# Minibinder designs against Immunity protein 8

The target was Immunity protein 8 of a bacterial polymorphic toxin system.

Target sequence: MNAEIKRLHSPDIHDLELYQPEVPEKFGFLLQVMVGPEGVDGEESFDIEVCTPKWLEETYGMNEVVIGRHHLIVREYNYQKIADTIQDFLRECTGESWIEVAEKVSRLGKWEFEDYID

Starting binder sequence: RRLGRVLSLDLDPDGVSRLVYRDEAGRTVTVEFDSSAKPPPSLHPTERENMYRVQAYDPEGRFRTFHVLRNDPDDLVLVQQRVYRR

Predicted complex (target, then binder):
Amino acid sequence: MNAEIKRLHSPDIHDLELYQPEVPEKFGFLLQVMVGPEGVDGEESFDIEVCTPKWLEETYGMNEVVIGRHHLIVREYNYQKIADTIQDFLRECTGESWIEVAEKVSRLGKWEFEDYID
Amino acid sequence: RRLGRVLSLDLDPDGVSRLVYRDEAGRTVTVEFDSSAKPPPSLHPTERENMYRVQAYDPEGRFRTFHVLRNDPDDLVLVQQRVYRR
């Protein structure tokens, strides 16, 4: 079973392909990577903070310790490079079940069912 | 774990979009959605059996998601929700 990107979405950015940050080296936004099994309907959300080092420096104070899970750190905004990096990561997320695949994808982004208890 | 029973779910890009549910305390909660937002309110299947994600912007522009378990066409259970604040 292989992972497939179903779509990319951001609550913060209206159009990811057309987005131009006001300061090219200082931005941060939430990216939702919708992932499901290749060739099968269905999708689940894996959330990533896409951000620059200058954004991190400005957002967190000198006395804050950041647990940096699920951050994609870039020097500038390049939609295609971000999408390609995510795709390359997902290419290695394989398994016998969706749960196994999703647990591997969750190393990249915060899975919407990570804390869900049946 | 249930957050409530869905009483109605309306997703109409040309009209009224809302989720109404009864919470664990027995209160009726109405969540209005912005039908004109882009993307509009929508329902997506997940990989969990009978589990669906509702996603929408509310009238204040906040992005919200709801996970709904459909035991049958007339029995929808709200099991998770999130508000993404800006």

Every structure and every statement about binding here comes from computation, not from experiment.

## The contacts around target E43 and H9

The first design, E47Y+R53M+V79L, was predicted to impair binding relative to the start. Binder Y47 added hydrogen bonds to the target backbone from V40 to E43. However, M53 gave up the arginine's salt bridges to target E43 and E112, and L79 only grazed target Y116, where valine had packed. These losses may have outweighed the new bonds.

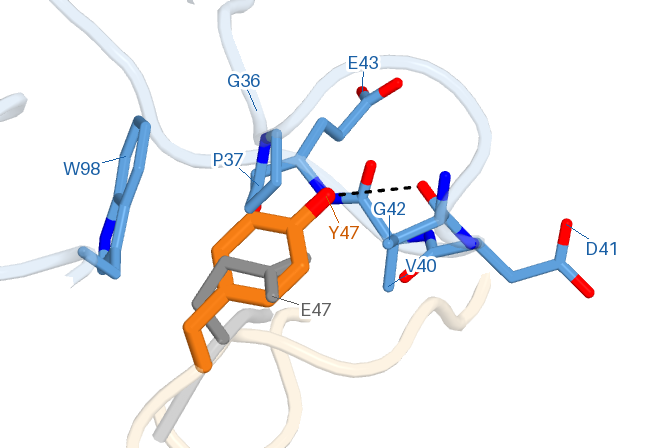
E47Y near target P37, V40 to E43 and W98, with the old side chain gray, the new one orange and target residues blue. These views use one predicted model apiece and draw its polar contacts as dashes; the text goes by what most predictions agree on, which may be fewer bonds.

With P39V, computed binding went down. This binder loop residue moved from target H9 to P11, and binder P45, R53 and Q55 lost hydrogen bonds to target E43 and R7. The rigid proline may have helped keep those neighbors in register.

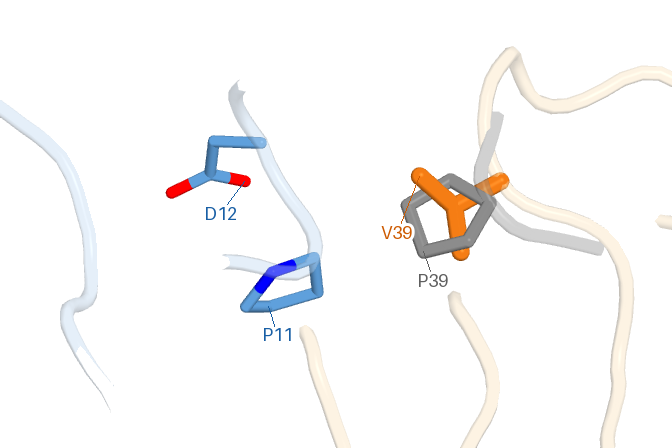
P39V near target P11 and D12, with the old binder laid onto the new pose.

R53Q was predicted to destabilize the complex. On its binder strand, glutamine made a hydrogen bond to target E112 but could not replace the salt bridges to E43 and E112. A positive charge seemed to suit this acidic pair, even with target R7 close by.

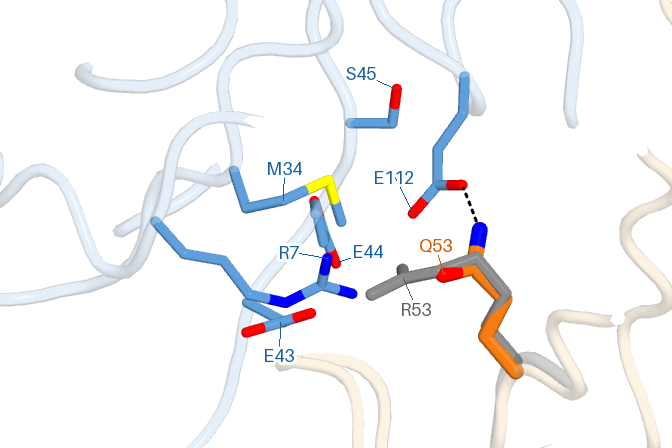
R53Q among target R7, M34, E43, E44 and E112.

## The binder loop facing target E44 and F113

R1E+T46Y+Y57F was predicted to be harmful. Binder Y46 stayed against target F113 but exchanged E44 for E112, while the backbone hydrogen bond between binder P45 and target E43 disappeared. F57 lacked the hydroxyl that had bonded to the backbone of target P11, and E1 made no lasting contact. The cost could not be assigned to any one mutation.

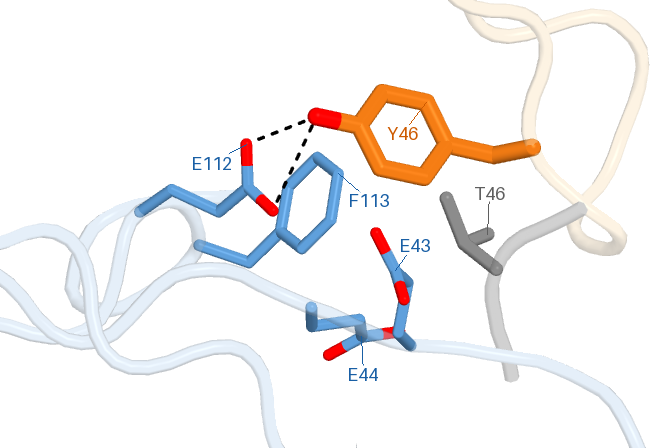
T46Y near target E43, E44, E112 and F113.

Computed binding fell sharply with R48K+Q80S+Y84Q, and no reliable pose emerged. In the running best, binder R48 had lain against target F113 and Y116 and paired with D118, Q80 had bonded to the backbone of target E112, and Y84 had met target L30 and Q32. Shrinking all of these side chains together probably removed too much support.

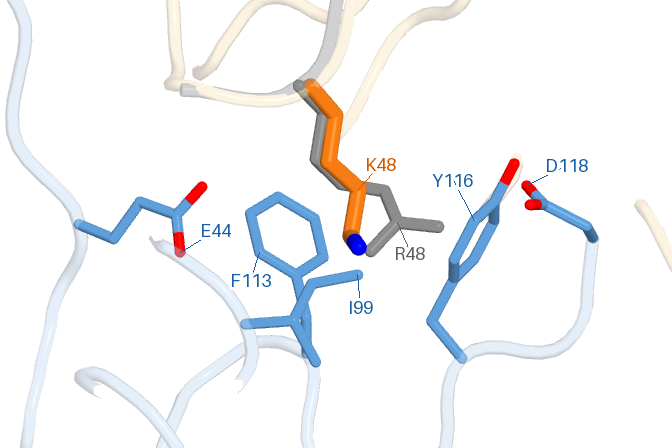
R48K with target E44, F113, Y116 and D118.

T46H was predicted to impair binding. Histidine left the threonine's place against target E44 and F113 for Y116, and the binder shifted, losing the backbone bond to target E43. A ring may have been too bulky for that place.

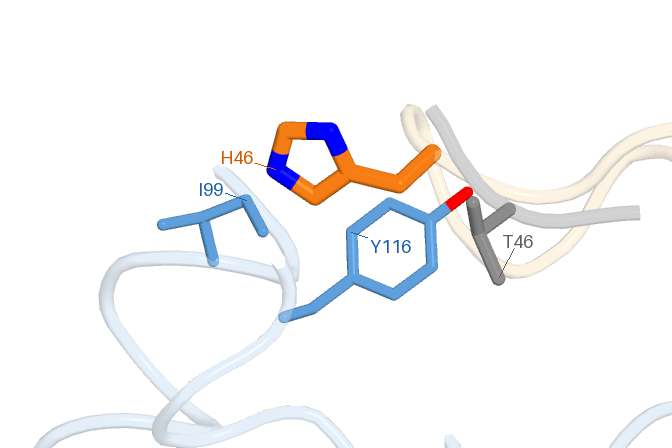
T46H near target I99 and Y116, with the old binder laid onto the new pose.

For T46R+E47K+Q80F, computed binding went down too. The binder adopted a different pose, in which R46 and F80 had no stable partners and K47 lay against target D118, away from the P37 and W98 patch. Adding positive charge near acidic target residues was not enough to preserve the interface.

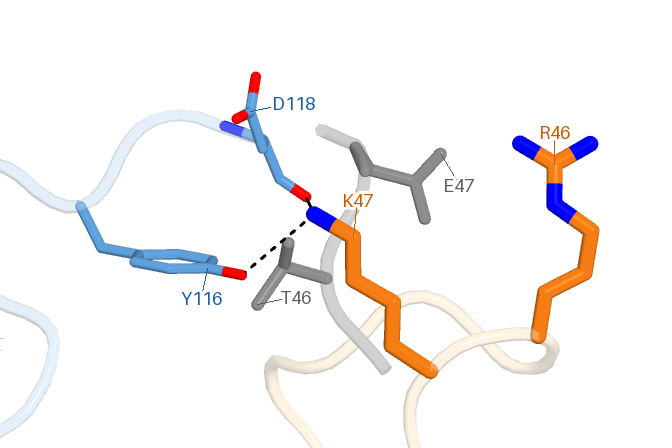
E47K and T46R with target Y116 and D118, the old binder laid onto the new pose.

## The binder strands and adjoining loops

K38T+Y57L+H67K was predicted to destabilize the complex severely. No trustworthy pose remained to explain why. The original binder residues had held separate sites: K38 on target H14, Y57 on the backbone of target P11, and H67 on target E112 and F113.

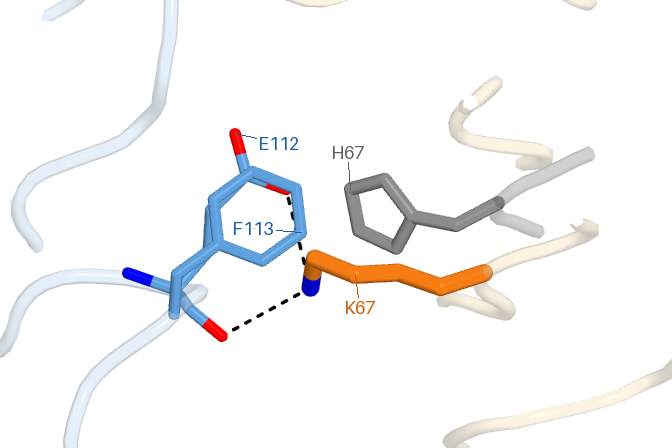
H67K beside target E112 and F113.

Q55Y was predicted to be harmless. The binder's tyrosine kept the hydrogen bond to target R7 and also packed against it, while binder R53 lost its salt bridge to target E43. Gain and loss may have cancelled, and the mutation was not kept.

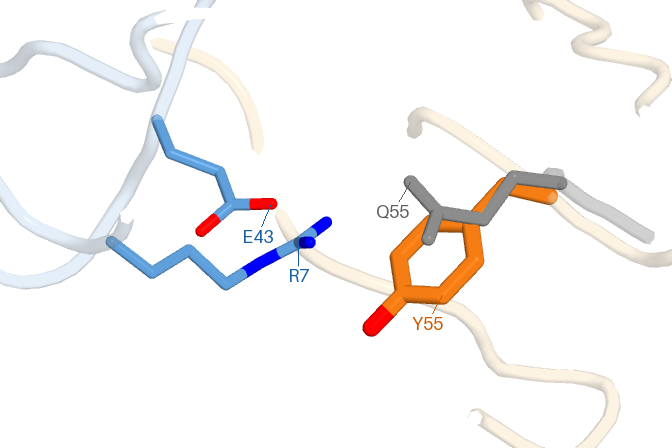
Q55Y near target R7 and E43.

T46Y on its own sent computed binding far down, with no dependable pose. As with histidine, a large ring seemed a poor substitute for the compact threonine between target E44 and F113. The contacts did not explain why the earlier combination containing T46Y had suffered less.

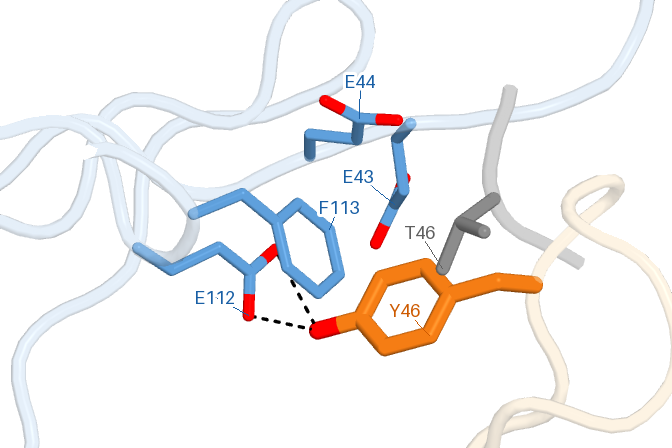
T46Y with target E43, E44, E112 and F113.

K38W+E47D+F63L left computed binding about level and was not carried forward. Binder W38 still touched target H14, and L63 kept target P11 but lost H9. D47 lost the P37 and W98 patch and sat near the like charge of target E44. In the shifted pose, binder R48 gained a salt bridge to E44, which may have offset these losses.

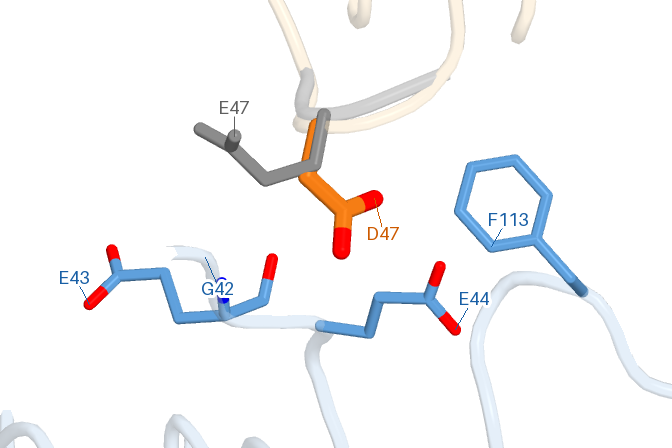
E47D near target G42, E43, E44 and F113, with the old binder laid onto the new pose.

## The patch at target W98 and the target's C-terminal tail

E47V was predicted to improve binding greatly and became the running best. Valine kept the glutamate's packing on target P37, G42, E44 and W98 and its backbone bond to E44, and binder R48 added a backbone bond to E44 as well. The likely benefit was a small nonpolar side chain against proline and tryptophan, with no negative charge beside the target's glutamate.

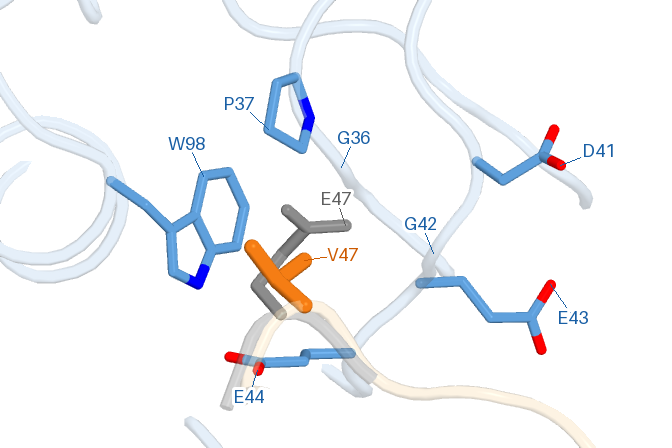
E47V among target P37, G42, E43, E44 and W98.

On this new background, R1G made little difference to computed binding and was set aside. The binder's first residue bonded to target I117 backbone to backbone, which glycine did equally well.

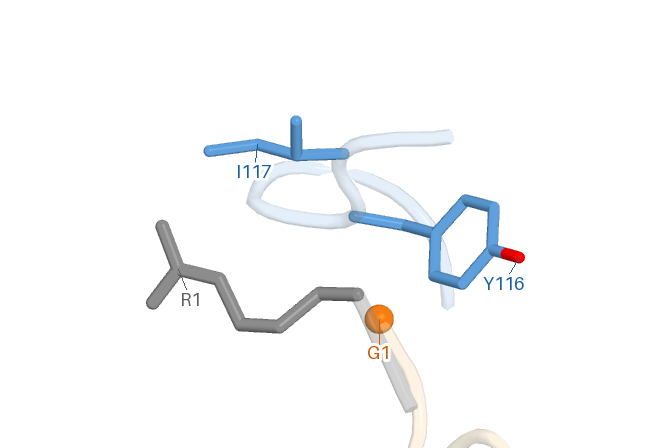
R1G near target Y116 and I117.

R1M+T46S+Q55W was predicted to be harmful. Binder M1 kept the backbone bond to target I117. S46 hydrogen-bonded to target E44 but lost the packing on F113, and W55 lay against target R7 and H9 without bonding to R7. The missing threonine methyl group or the lost bond could each have mattered.

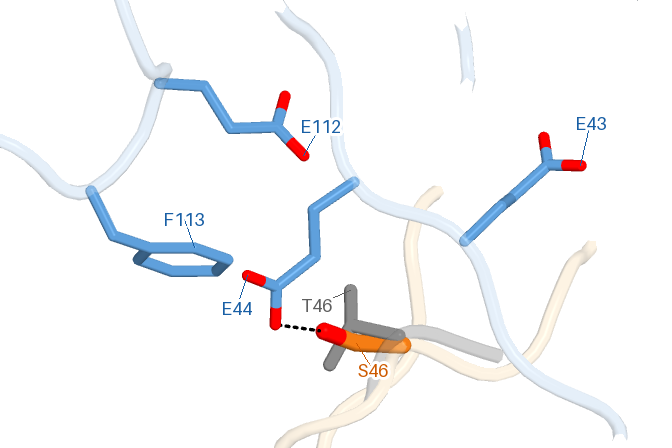
T46S near target E43, E44, E112 and F113.

## The target's S10 to H14 loop and the F113 region

Computed binding went up with R1G+K38Y+Y57R, which became the running best. Where lysine had only brushed target H14, binder Y38 packed on P11, I13 and H14 and bonded to the backbone of S10 and I13. Binder R57 kept the bond to the backbone of target P11 and added a salt bridge to D12. Since R1G alone had changed little, the gain probably came from this firmer hold on the target loop, though the shares of Y38 and R57 could not be separated.

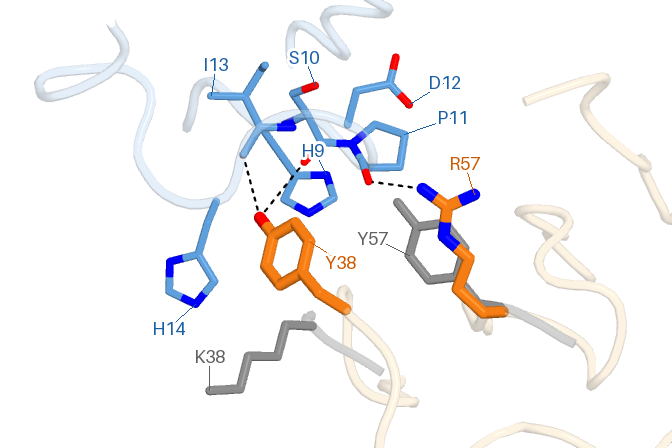
K38Y and Y57R along target H9 to H14, with the old binder laid onto the new pose.

T46Y, made on this running best, was predicted to impair binding severely. The tyrosine moved from target E44 and F113 to Y116 and D118, and the pose shifted enough that binder Y38 lost its bonds to target S10 and I13. A poor fit at position 46 appeared to disturb even distant contacts.

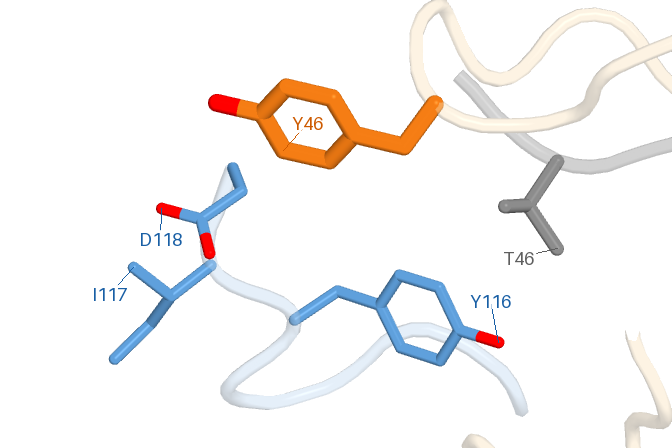
T46Y near target Y116, I117 and D118, with the old binder laid onto the new pose.

Y38D+P45H+R53N was predicted to destabilize the complex markedly. Binder D38 held only target H14, and N53 replaced the salt bridges to target E43 and E112 with a hydrogen bond to E112. H45 retained the backbone bond to E43, so the changes at positions 38 and 53 were the likelier causes.

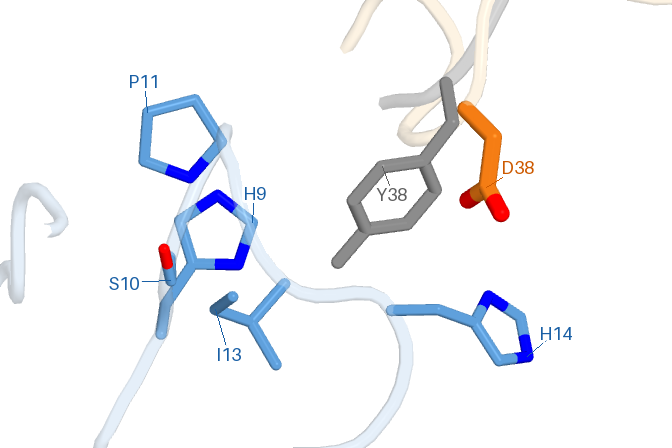
Y38D near target H9, S10, P11, I13 and H14.

## What the predictions favor for this target

The best design overall carried R1G+K38Y+E47V+Y57R. It was predicted to bind far better than the start, with a confidently modelled interface.

Final binder sequence: GRLGRVLSLDLDPDGVSRLVYRDEAGRTVTVEFDSSAYPPPSLHPTVRENMYRVQARDPEGRFRTFHVLRNDPDDLVLVQQRVYRR

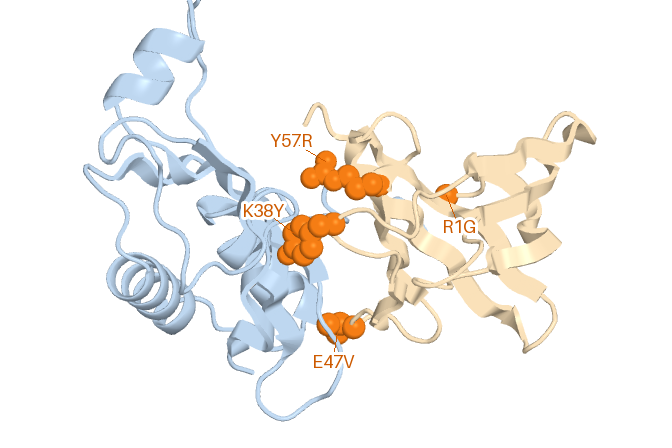
The whole final complex, with the target pale blue, the binder pale orange and side chains that differ from the start as orange spheres.

The predictions favored a small nonpolar residue at binder position 47, against target P37 and W98, next to a compact threonine at 46, against target E44 and F113. They favored arginine at 53 for target E43 and E112, and proline over valine at 39. For the target's S10 to H14 loop, they favored tyrosine at 38 together with arginine at 57, combining packing, bonds to the backbone and a salt bridge to D12.

Binder R48, M51, H67, V79 and Q80 covered target E112, F113 and Y116, and Y84 rested on target L30, though none was tested alone. Position 1 needed only its backbone, and position 55 tolerated tyrosine. The predictions argued against rings at 46, a neutral residue at 53, and glutamate at 47, beside the target's own E44.